# Reshaping a nanobody against a Micrococcales plasmid stabilization protein

The surface covered by this nanobody was a largely helical face of a plasmid stabilization protein from Micrococcales. On the target, Ile16, Val17, Leu20, Leu24, Ala32 and Ile36 formed a hydrophobic patch. Around it lay the acids Asp13, Glu21, Glu25 and Glu27, along with Arg29 and Ser33.

Target sequence: MTARRVVSTRRADEDIVRALEGYLEAEAREAASDLIQALQDARDLLSMHPSLGSARHAAETGILELRSLALRRFPFILFYTDDADAVRIHRVLHSSRDLPAELTGD

Starting nanobody: DVQLQASGGGSVQAGGSLRLSCVASQNISEFIILGWYRQVPGSQRERVALIAEEWISYAGSVEGRFTISRDNAKNSIYLQMNNLKPEDSAVYYCRASGRRAYWGQGTQVTVSS

The predicted pose of the binder on its target:
Amino acid sequence: MTARRVVSTRRADEDIVRALEGYLEAEAREAASDLIQALQDARDLLSMHPSLGSARHAAETGILELRSLALRRFPFILFYTDDADAVRIHRVLHSSRDLPAELTGD
Amino acid sequence: DVQLQASGGGSVQAGGSLRLSCVASQNISEFIILGWYRQVPGSQRERVALIAEEWISYAGSVEGRFTISRDNAKNSIYLQMNNLKPEDSAVYYCRASGRRAYWGQGTQVTVSS
């Protein structure tokens, strides 16, 4: 079993910053720190088990290799692909969003 | 009102190194998200490096060459830039986020081939 390199795209980092800043604006500093830890735990999990996430969004988005992993204790879903060079996180989206639109838009 | 003062830019030959500094007017331990961005005229400002507690992320084009760090005692954020390339030429901005987000004024980096 070989740990995979896990990287995030520009869009994923923007999603992460938006989520964290949302908690910070609401004065929920502890929740922001807990979200950071949840992201680190997810990164570690995907590094060892890149096929763990659900493939249910692949068909409706047309993105064949797309997988998703819900973050523990937070209403965010991490969308990624297991690419040849790395596990690549593409988006980190709130579960209440219109996920097909967010994943295929822009 | 928080002010961020970026410095350390300049001109350097390709392959060279520069260290950018960003000093905050308030205690940077109050900020959760610290980052460096860069912009060339006519383009969108792009993320170069991000640090949020133990989460550290780099743009693919700088990974392995650039290192972001913080020094709470000096209220400073740094970007160590090694093996610089002409495409790294830009104005570099620091950003710090707590209850609000603040930008530095920027420092020019010019890399000649």

All structures and binding effects here were predicted by computer, with no experimental measurements. Residues are numbered sequentially along each chain, without an antibody numbering scheme. Replacements always refer to the binder, and each candidate was compared with the parent, the best design up to that point.

## E54F and S97D

Combining E54F in CDR2 with S97D in CDR3 came out far behind in the prediction, with no reliable binding pose. In the parent, Glu54 had rested against target Gln40, and Ser97 had hydrogen-bonded to target Glu21. An aspartate facing that glutamate may have been repelled, though the phenylalanine could also have contributed.

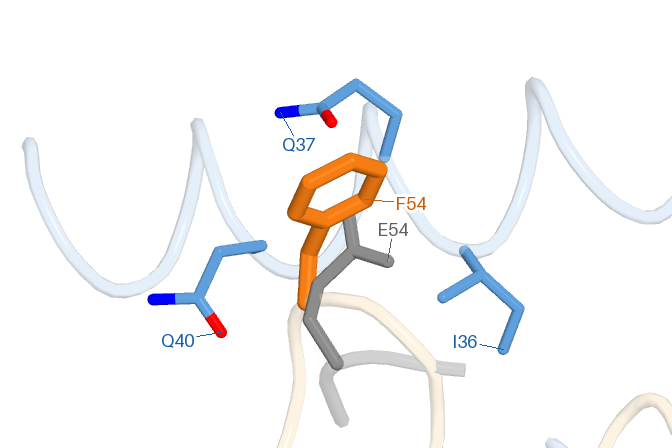
E54F near target Ile36, Gln37 and Gln40, with the old side chain in gray, the new one in orange and target residues in blue. The close-ups each come from a single predicted structure, whose polar contacts are dashed; some don't hold up in repeat predictions, and the text doesn't count them.

## F31L

Predicted binding was stronger with F31L in CDR1. Phe31 had only grazed target Arg29, and the leucine made no lasting contact. Hydrogen bonds from the binder's Glu30 backbone to target Arg29 and from its Ser57 to target Ser8 disappeared, so the contacts did not explain the gain. This candidate became the parent.

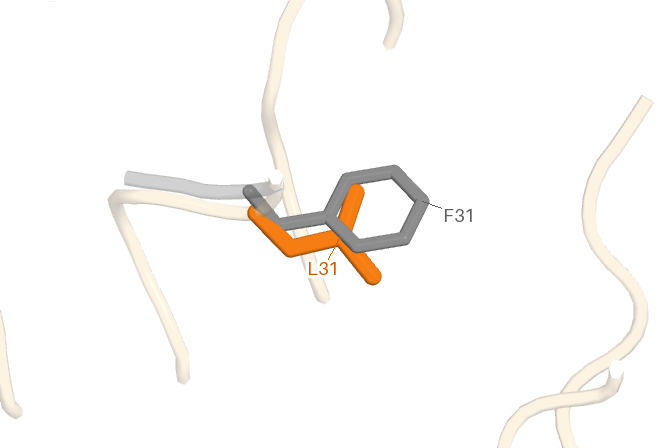
F31L, with no target residue close enough to be drawn.

## I33V, W55Q and G98L

Together, I33V, W55Q and G98L were computed to be highly unfavorable, and the complex could not be placed with confidence. Ile33 in CDR1 had covered target Val17, Leu20 and Leu24, while Trp55 in CDR2 lay against target Ile16, Leu39, Gln40 and Arg43. Shrinking both probably sacrificed hydrophobic burial. The leucine also added bulk in CDR3, where Gly98 had just brushed target Leu24.

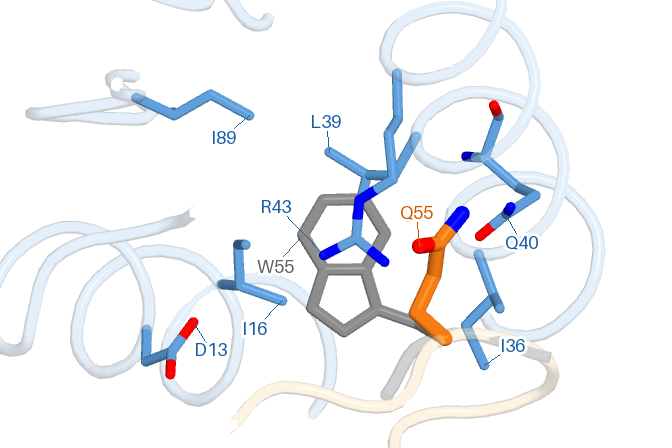
W55Q laid onto the parent's pose, near target residues including Ile16, Leu39, Gln40 and Arg43.

## E30K and W55L

The pair E30K and W55L was predicted to diminish binding sharply and gave no dependable pose. Lys30 put a positive charge in CDR1 near target Arg29, which Glu30 had lightly touched. Leu55 offered less surface than the tryptophan. Either could have been responsible.

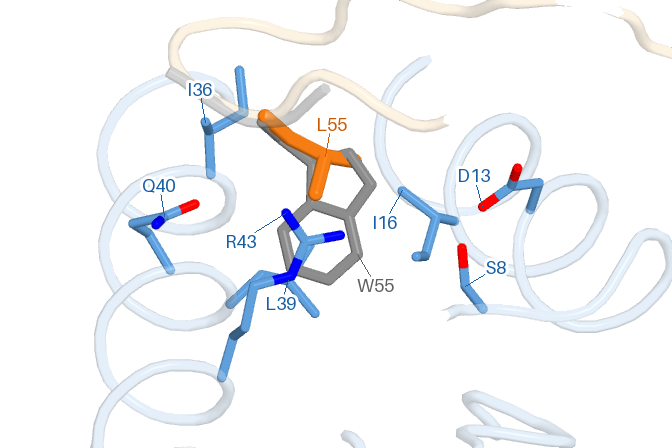
W55L superimposed on the parent's pose, with target Ile16, Ile36, Leu39, Gln40 and Arg43 among the residues drawn.

## S57R

S57R in CDR2 left predicted binding about the same. Where the serine had hydrogen-bonded to target Asp13, the arginine formed a salt bridge and also bonded to target Ser8. However, the binder's framework Arg47 lost its bond to the Ser8 backbone and its packing against Asp13, and binder Trp55 took over target Val17 from binder Ile33. The new contacts seemed largely to displace old ones, and the parent was kept.

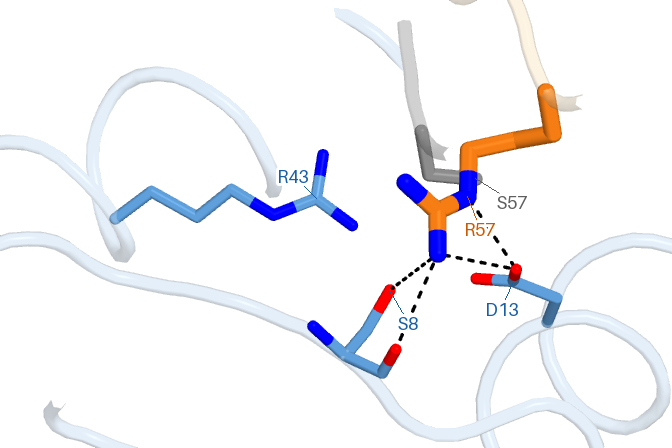
S57R beside target Ser8, Asp13 and Arg43.

## E30L and E53P

With E30L and E53P, predicted binding was much weaker and the pose uncertain. Glu30 had made little contact, but Glu53 in CDR2 had hydrogen-bonded to target Ser33 and leaned on target Ile36. Proline cannot supply that side-chain bond and may have distorted the loop, although its effect was not isolated.

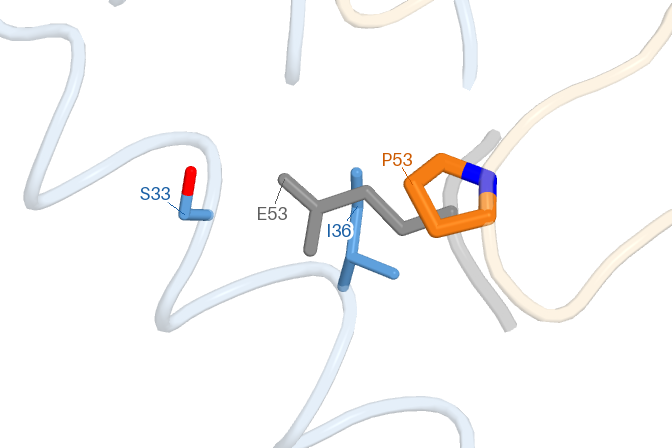
E53P next to target Ser33 and Ile36.

## S29N

S29N in CDR1 made essentially no difference to the prediction. Serine and asparagine both held target Arg29 through a backbone hydrogen bond, which plausibly explains why exchanging these small polar side chains mattered so little. The parent stayed.

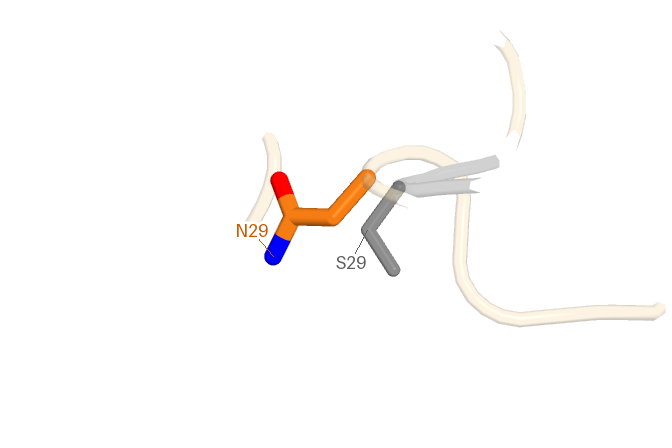
S29N, with no target residue near enough to appear.

## E53D and S97Y

The candidate carrying E53D and S97Y came out level with the parent in the prediction, in a shifted pose. The shorter Asp53 hydrogen-bonded to target Gln40 instead of Ser33 and still touched target Ile36. Tyr97 gave up the serine's bond to target Glu21 and settled against target Leu24. These exchanges and others nearby apparently balanced out, and neither replacement was kept.

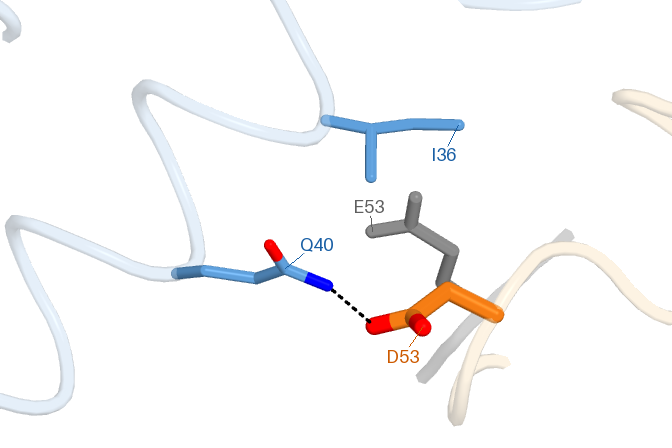
E53D near target Ile36 and Gln40, with the old binder laid onto the new pose.

## W55I, I56V and G98R

W55I, I56V and G98R were computed to be strongly unfavorable as a set, leaving no trustworthy pose. Isoleucine removed the broad ring of Trp55, and the neighboring replacement altered Ile56, whose backbone had bonded to target Arg43. Arg98 introduced a long, charged side chain near target Leu24. Lost packing and crowding were both possible causes.

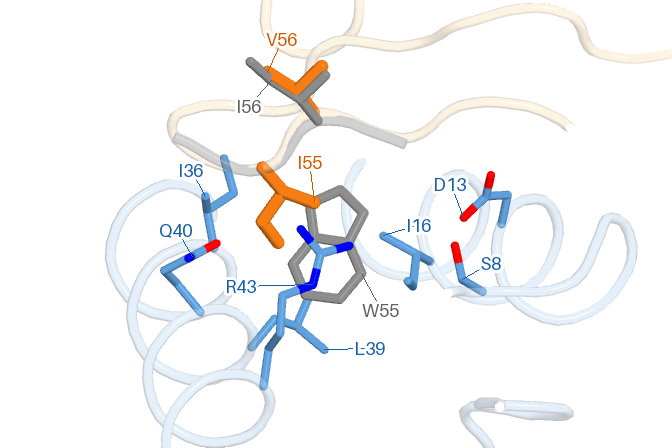
W55I and I56V laid onto the parent's pose, near target residues including Ile16, Ile36, Leu39, Gln40 and Arg43.

## S29I, I33V and R95D

A candidate with S29I, I33V and R95D fell far behind in the prediction, and its pose moved. Ile29 lost the backbone bond to target Arg29. Val33 kept target Leu24 and reached target Ser33, but left Val17 and Leu20. In CDR3, Arg95 had formed a salt bridge with target Glu21, whereas Asp95 paired with target Arg29. Binder Arg47 also let go of target Asp13. The charge reversal may have helped pull the binder into a poorer position.

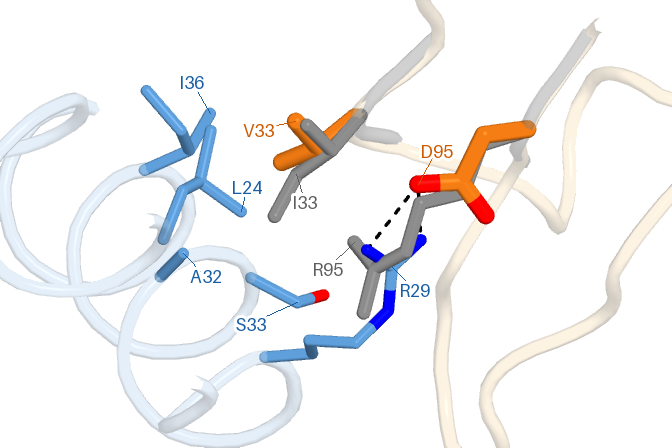
I33V and R95D with target Leu24, Arg29, Ala32, Ser33 and Ile36, the old binder laid onto the new pose.

## W55I and S57K

Predicted binding dropped steeply with W55I and S57K, and no convincing pose emerged. Lysine might have paired with target Asp13, the partner of Ser57, as arginine had. Because that arginine was tolerated, suspicion fell more on exchanging the broad Trp55 for a short, branched isoleucine.

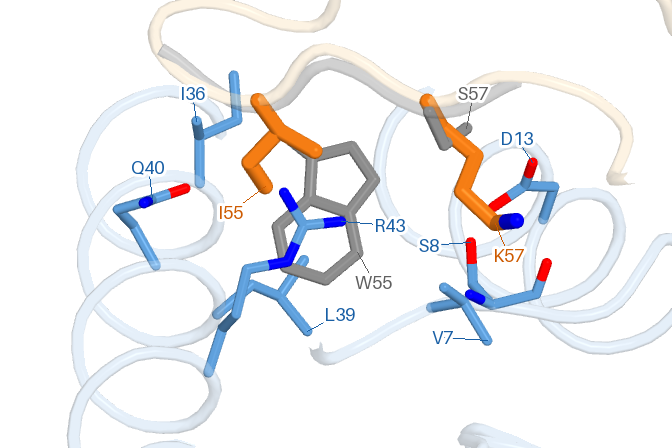
W55I and S57K superimposed on the parent's pose, near target residues including Asp13, Ile36, Leu39, Gln40 and Arg43.

## E30N, E54T and S57D

The combination of E30N, E54T and S57D came out far behind in the prediction, without a well-defined pose. Glu30 and Glu54 had only skimmed the target, but Ser57 had hydrogen-bonded to target Asp13. Placing another aspartate there suggested charge repulsion as the likeliest problem.

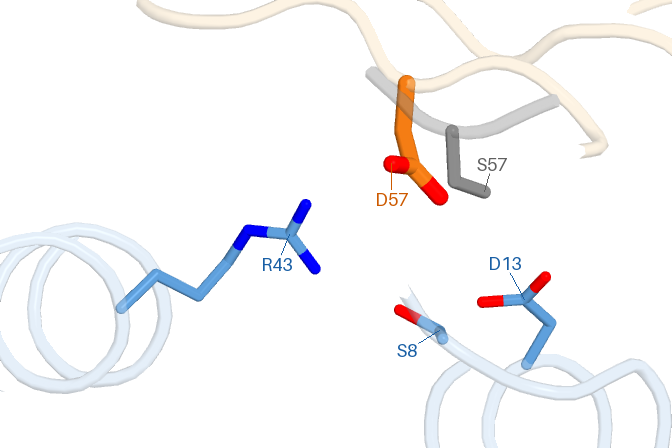
S57D beside target Ser8, Asp13 and Arg43.

## I32F and E54T

I32F with E54T was predicted to boost binding. In CDR1, Ile32 had touched target Leu24 and Arg29. The phenylalanine kept these and extended to target Leu20, Ala32, Ser33 and Ile36, a mostly nonpolar surface well suited to an aromatic ring. Binder Glu30 regained its backbone bond to target Arg29.

Thr54 stayed as peripheral as the glutamate before it, so the ring was the more probable source of the gain, though it was not tested alone. Both replacements passed into the new parent.

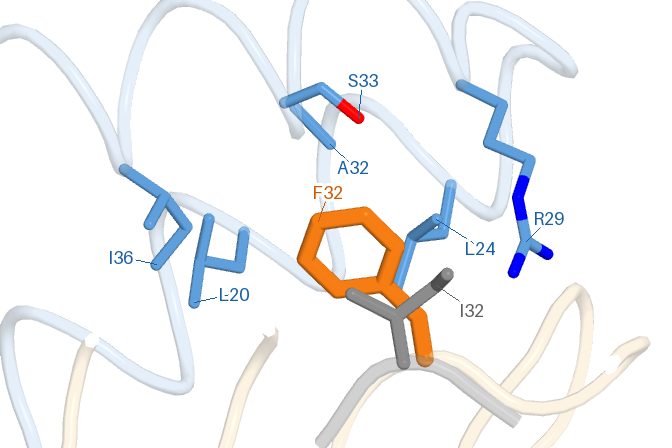
I32F among target Leu20, Leu24, Arg29, Ala32, Ser33 and Ile36.

## L31T and R99M

L31T and R99M together made predicted binding far weaker. Thr31, like the leucine, scarcely met target Arg29. In CDR3, Met99 still lay against target Glu27 but could not reproduce the salt bridge of Arg99. The binder also lost the Ser29 backbone bond to target Arg29 and the Ala52 contact with target Ile36. The missing charge was a plausible cause, but a change in CDR1 shape could not be excluded.

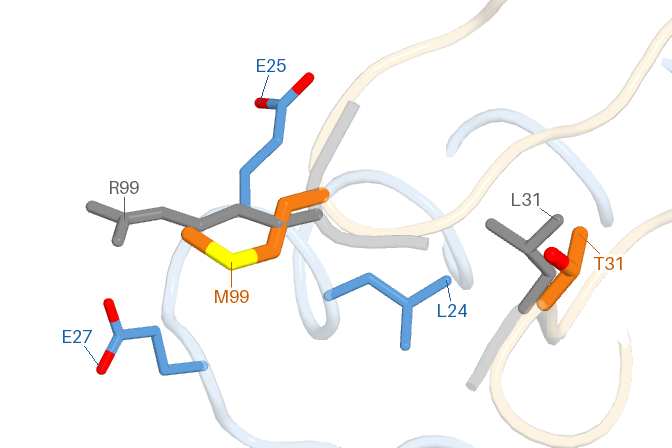
R99M and L31T, with target Leu24, Glu25 and Glu27.

## F32T and I33G

The adjacent replacements F32T and I33G were computed to be very unfavorable, and the binder found no secure pose. Phe32 and Ile33 had jointly covered the target's hydrophobic patch from Val17 to Ile36. A small polar threonine and a glycine probably left much of it unfilled.

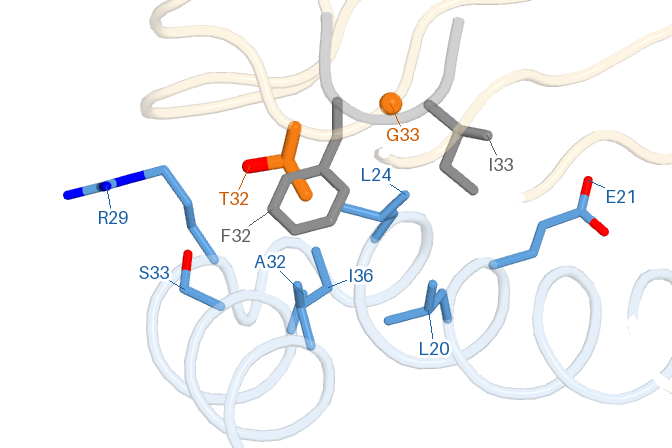
F32T and I33G near target residues including Leu20, Leu24, Ala32 and Ile36.

## W55L, S57L and S97R

The candidate with W55L, S57L and S97R came out ahead in the prediction. Ser97 had hydrogen-bonded to target Glu21, whereas Arg97 formed salt bridges with Glu21 and Glu25, a good charge match for that acidic edge. Leu55 retained only target Ile36 from the tryptophan's wide footprint, and Leu57 traded the serine's hydrogen bonds for packing against target Asp13. Binder Arg47 lost its salt bridge to Asp13, and binder Phe32 and Ile33 slipped off target Leu20 and Val17, respectively.

The new charge pairs may have outweighed these losses, but no replacement was isolated. W55L had fared badly alongside E30K, so its acceptability seemed to depend on its company. All three were carried forward.

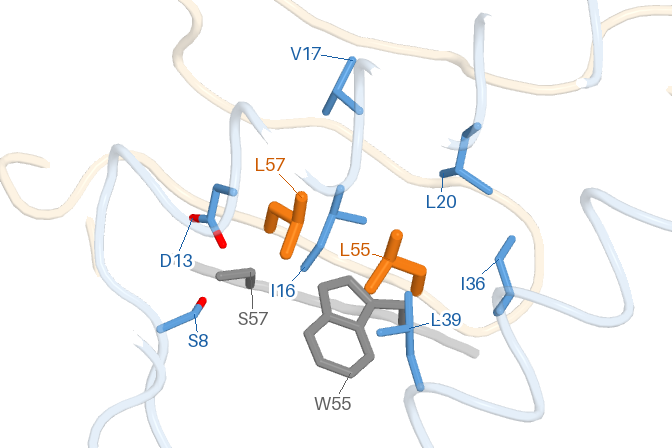
W55L and S57L near target residues including Asp13, Ile16, Val17, Leu20 and Ile36.

## S29L, F32L and R97A

Predicted binding was weaker with S29L, F32L and R97A. Leu29 preserved the backbone bond to target Arg29, and Leu32 kept the ring's contacts except target Ser33. Ala97 abandoned target Glu21 and Glu25, merely brushing target Leu24, and binder Leu55 left target Ile36. The lost salt bridges were the most evident explanation, and the parent was retained.

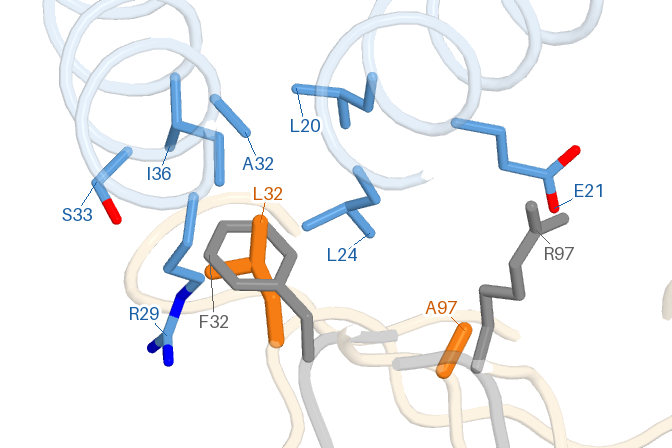
F32L and R97A with target residues including Glu21, Leu24, Arg29, Ala32 and Ile36.

## F32I and R97V

F32I and R97V were predicted to diminish binding greatly. Ile32 reached only target Leu24 and Arg29, and Val97 hardly touched target Glu21. Contacts gained elsewhere, including a salt bridge from framework Glu63 to target Arg5, did not compensate. The larger drop than in the Leu32 and Ala97 candidate hinted that reaching target Ala32 and Ile36 mattered.

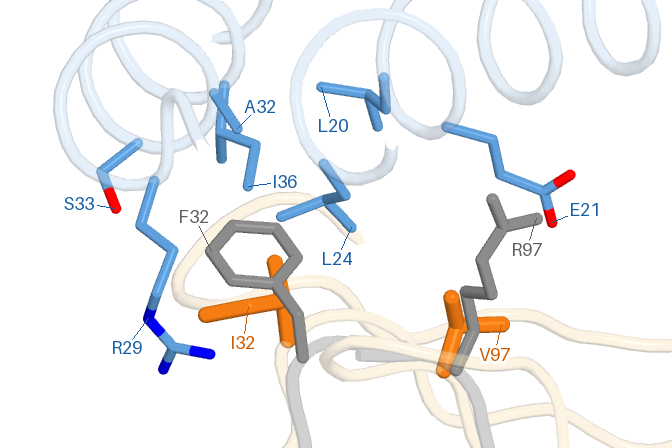
F32I and R97V near target residues including Glu21, Leu24, Arg29, Ala32 and Ile36.

## F32I, L57S and R97S

Restoring starting residues through F32I, L57S and R97S was computed to be markedly unfavorable. The serines recovered their hydrogen bonds, Ser57 to target Asp13 and Ser97 to target Glu21, and binder Arg47 regained its salt bridge. Yet Ile32 covered less than the ring, the Arg97 salt bridges vanished, and binder Leu55 left target Ile36. The old polar contacts appeared to be a poor substitute.

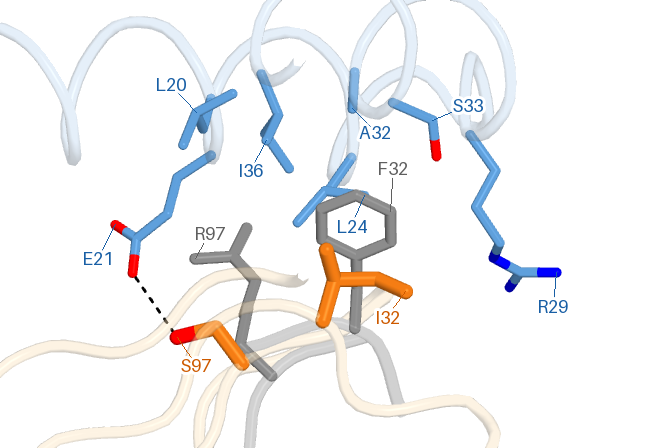
F32I and R97S with target residues including Glu21, Leu24, Arg29, Ala32 and Ile36.

## The resulting nanobody

The best design overall carried F31L, I32F, E54T, W55L, S57L and S97R. It came out far ahead of the starting nanobody in the prediction, with a confidently modelled interface.

Final sequence: DVQLQASGGGSVQAGGSLRLSCVASQNISELFILGWYRQVPGSQRERVALIAETLILYAGSVEGRFTISRDNAKNSIYLQMNNLKPEDSAVYYCRARGRRAYWGQGTQVTVSS

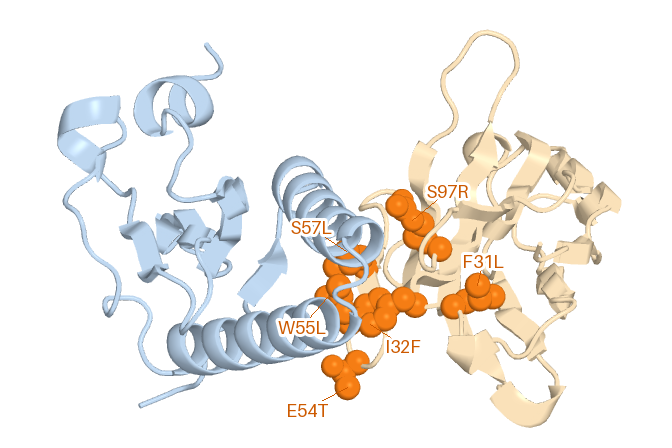
The whole final complex, with the target in pale blue, the binder in pale orange and side chains that differ from the start as orange spheres.

## What this target wants from a binder

The predictions favored a hydrophobic center with positive charge along one edge. In CDR1, that meant phenylalanine at position 32, spanning target Leu24 to Ile36, and isoleucine at 33 over target Leu20 and Leu24. In CDR3, it meant arginines at 95, 97 and 99 facing target Glu21, Glu25 and Glu27.

Supporting contacts came from the binder's backbone at 29 and 30, which held target Arg29, and from Glu53, which bonded to target Ser33. Binder position 55 worked with tryptophan, or with leucine when Leu57 and Arg97 accompanied it. Leucine was preferred to phenylalanine at 31, for reasons the contacts did not reveal.

Most replacements were tested in groups, so the cautions are inferences. The predictions disfavored designs that shrank Phe32 or Ile33, removed the CDR3 arginines, put proline at 53, or placed aspartate at 57, 95 or 97 opposite the target's own acids.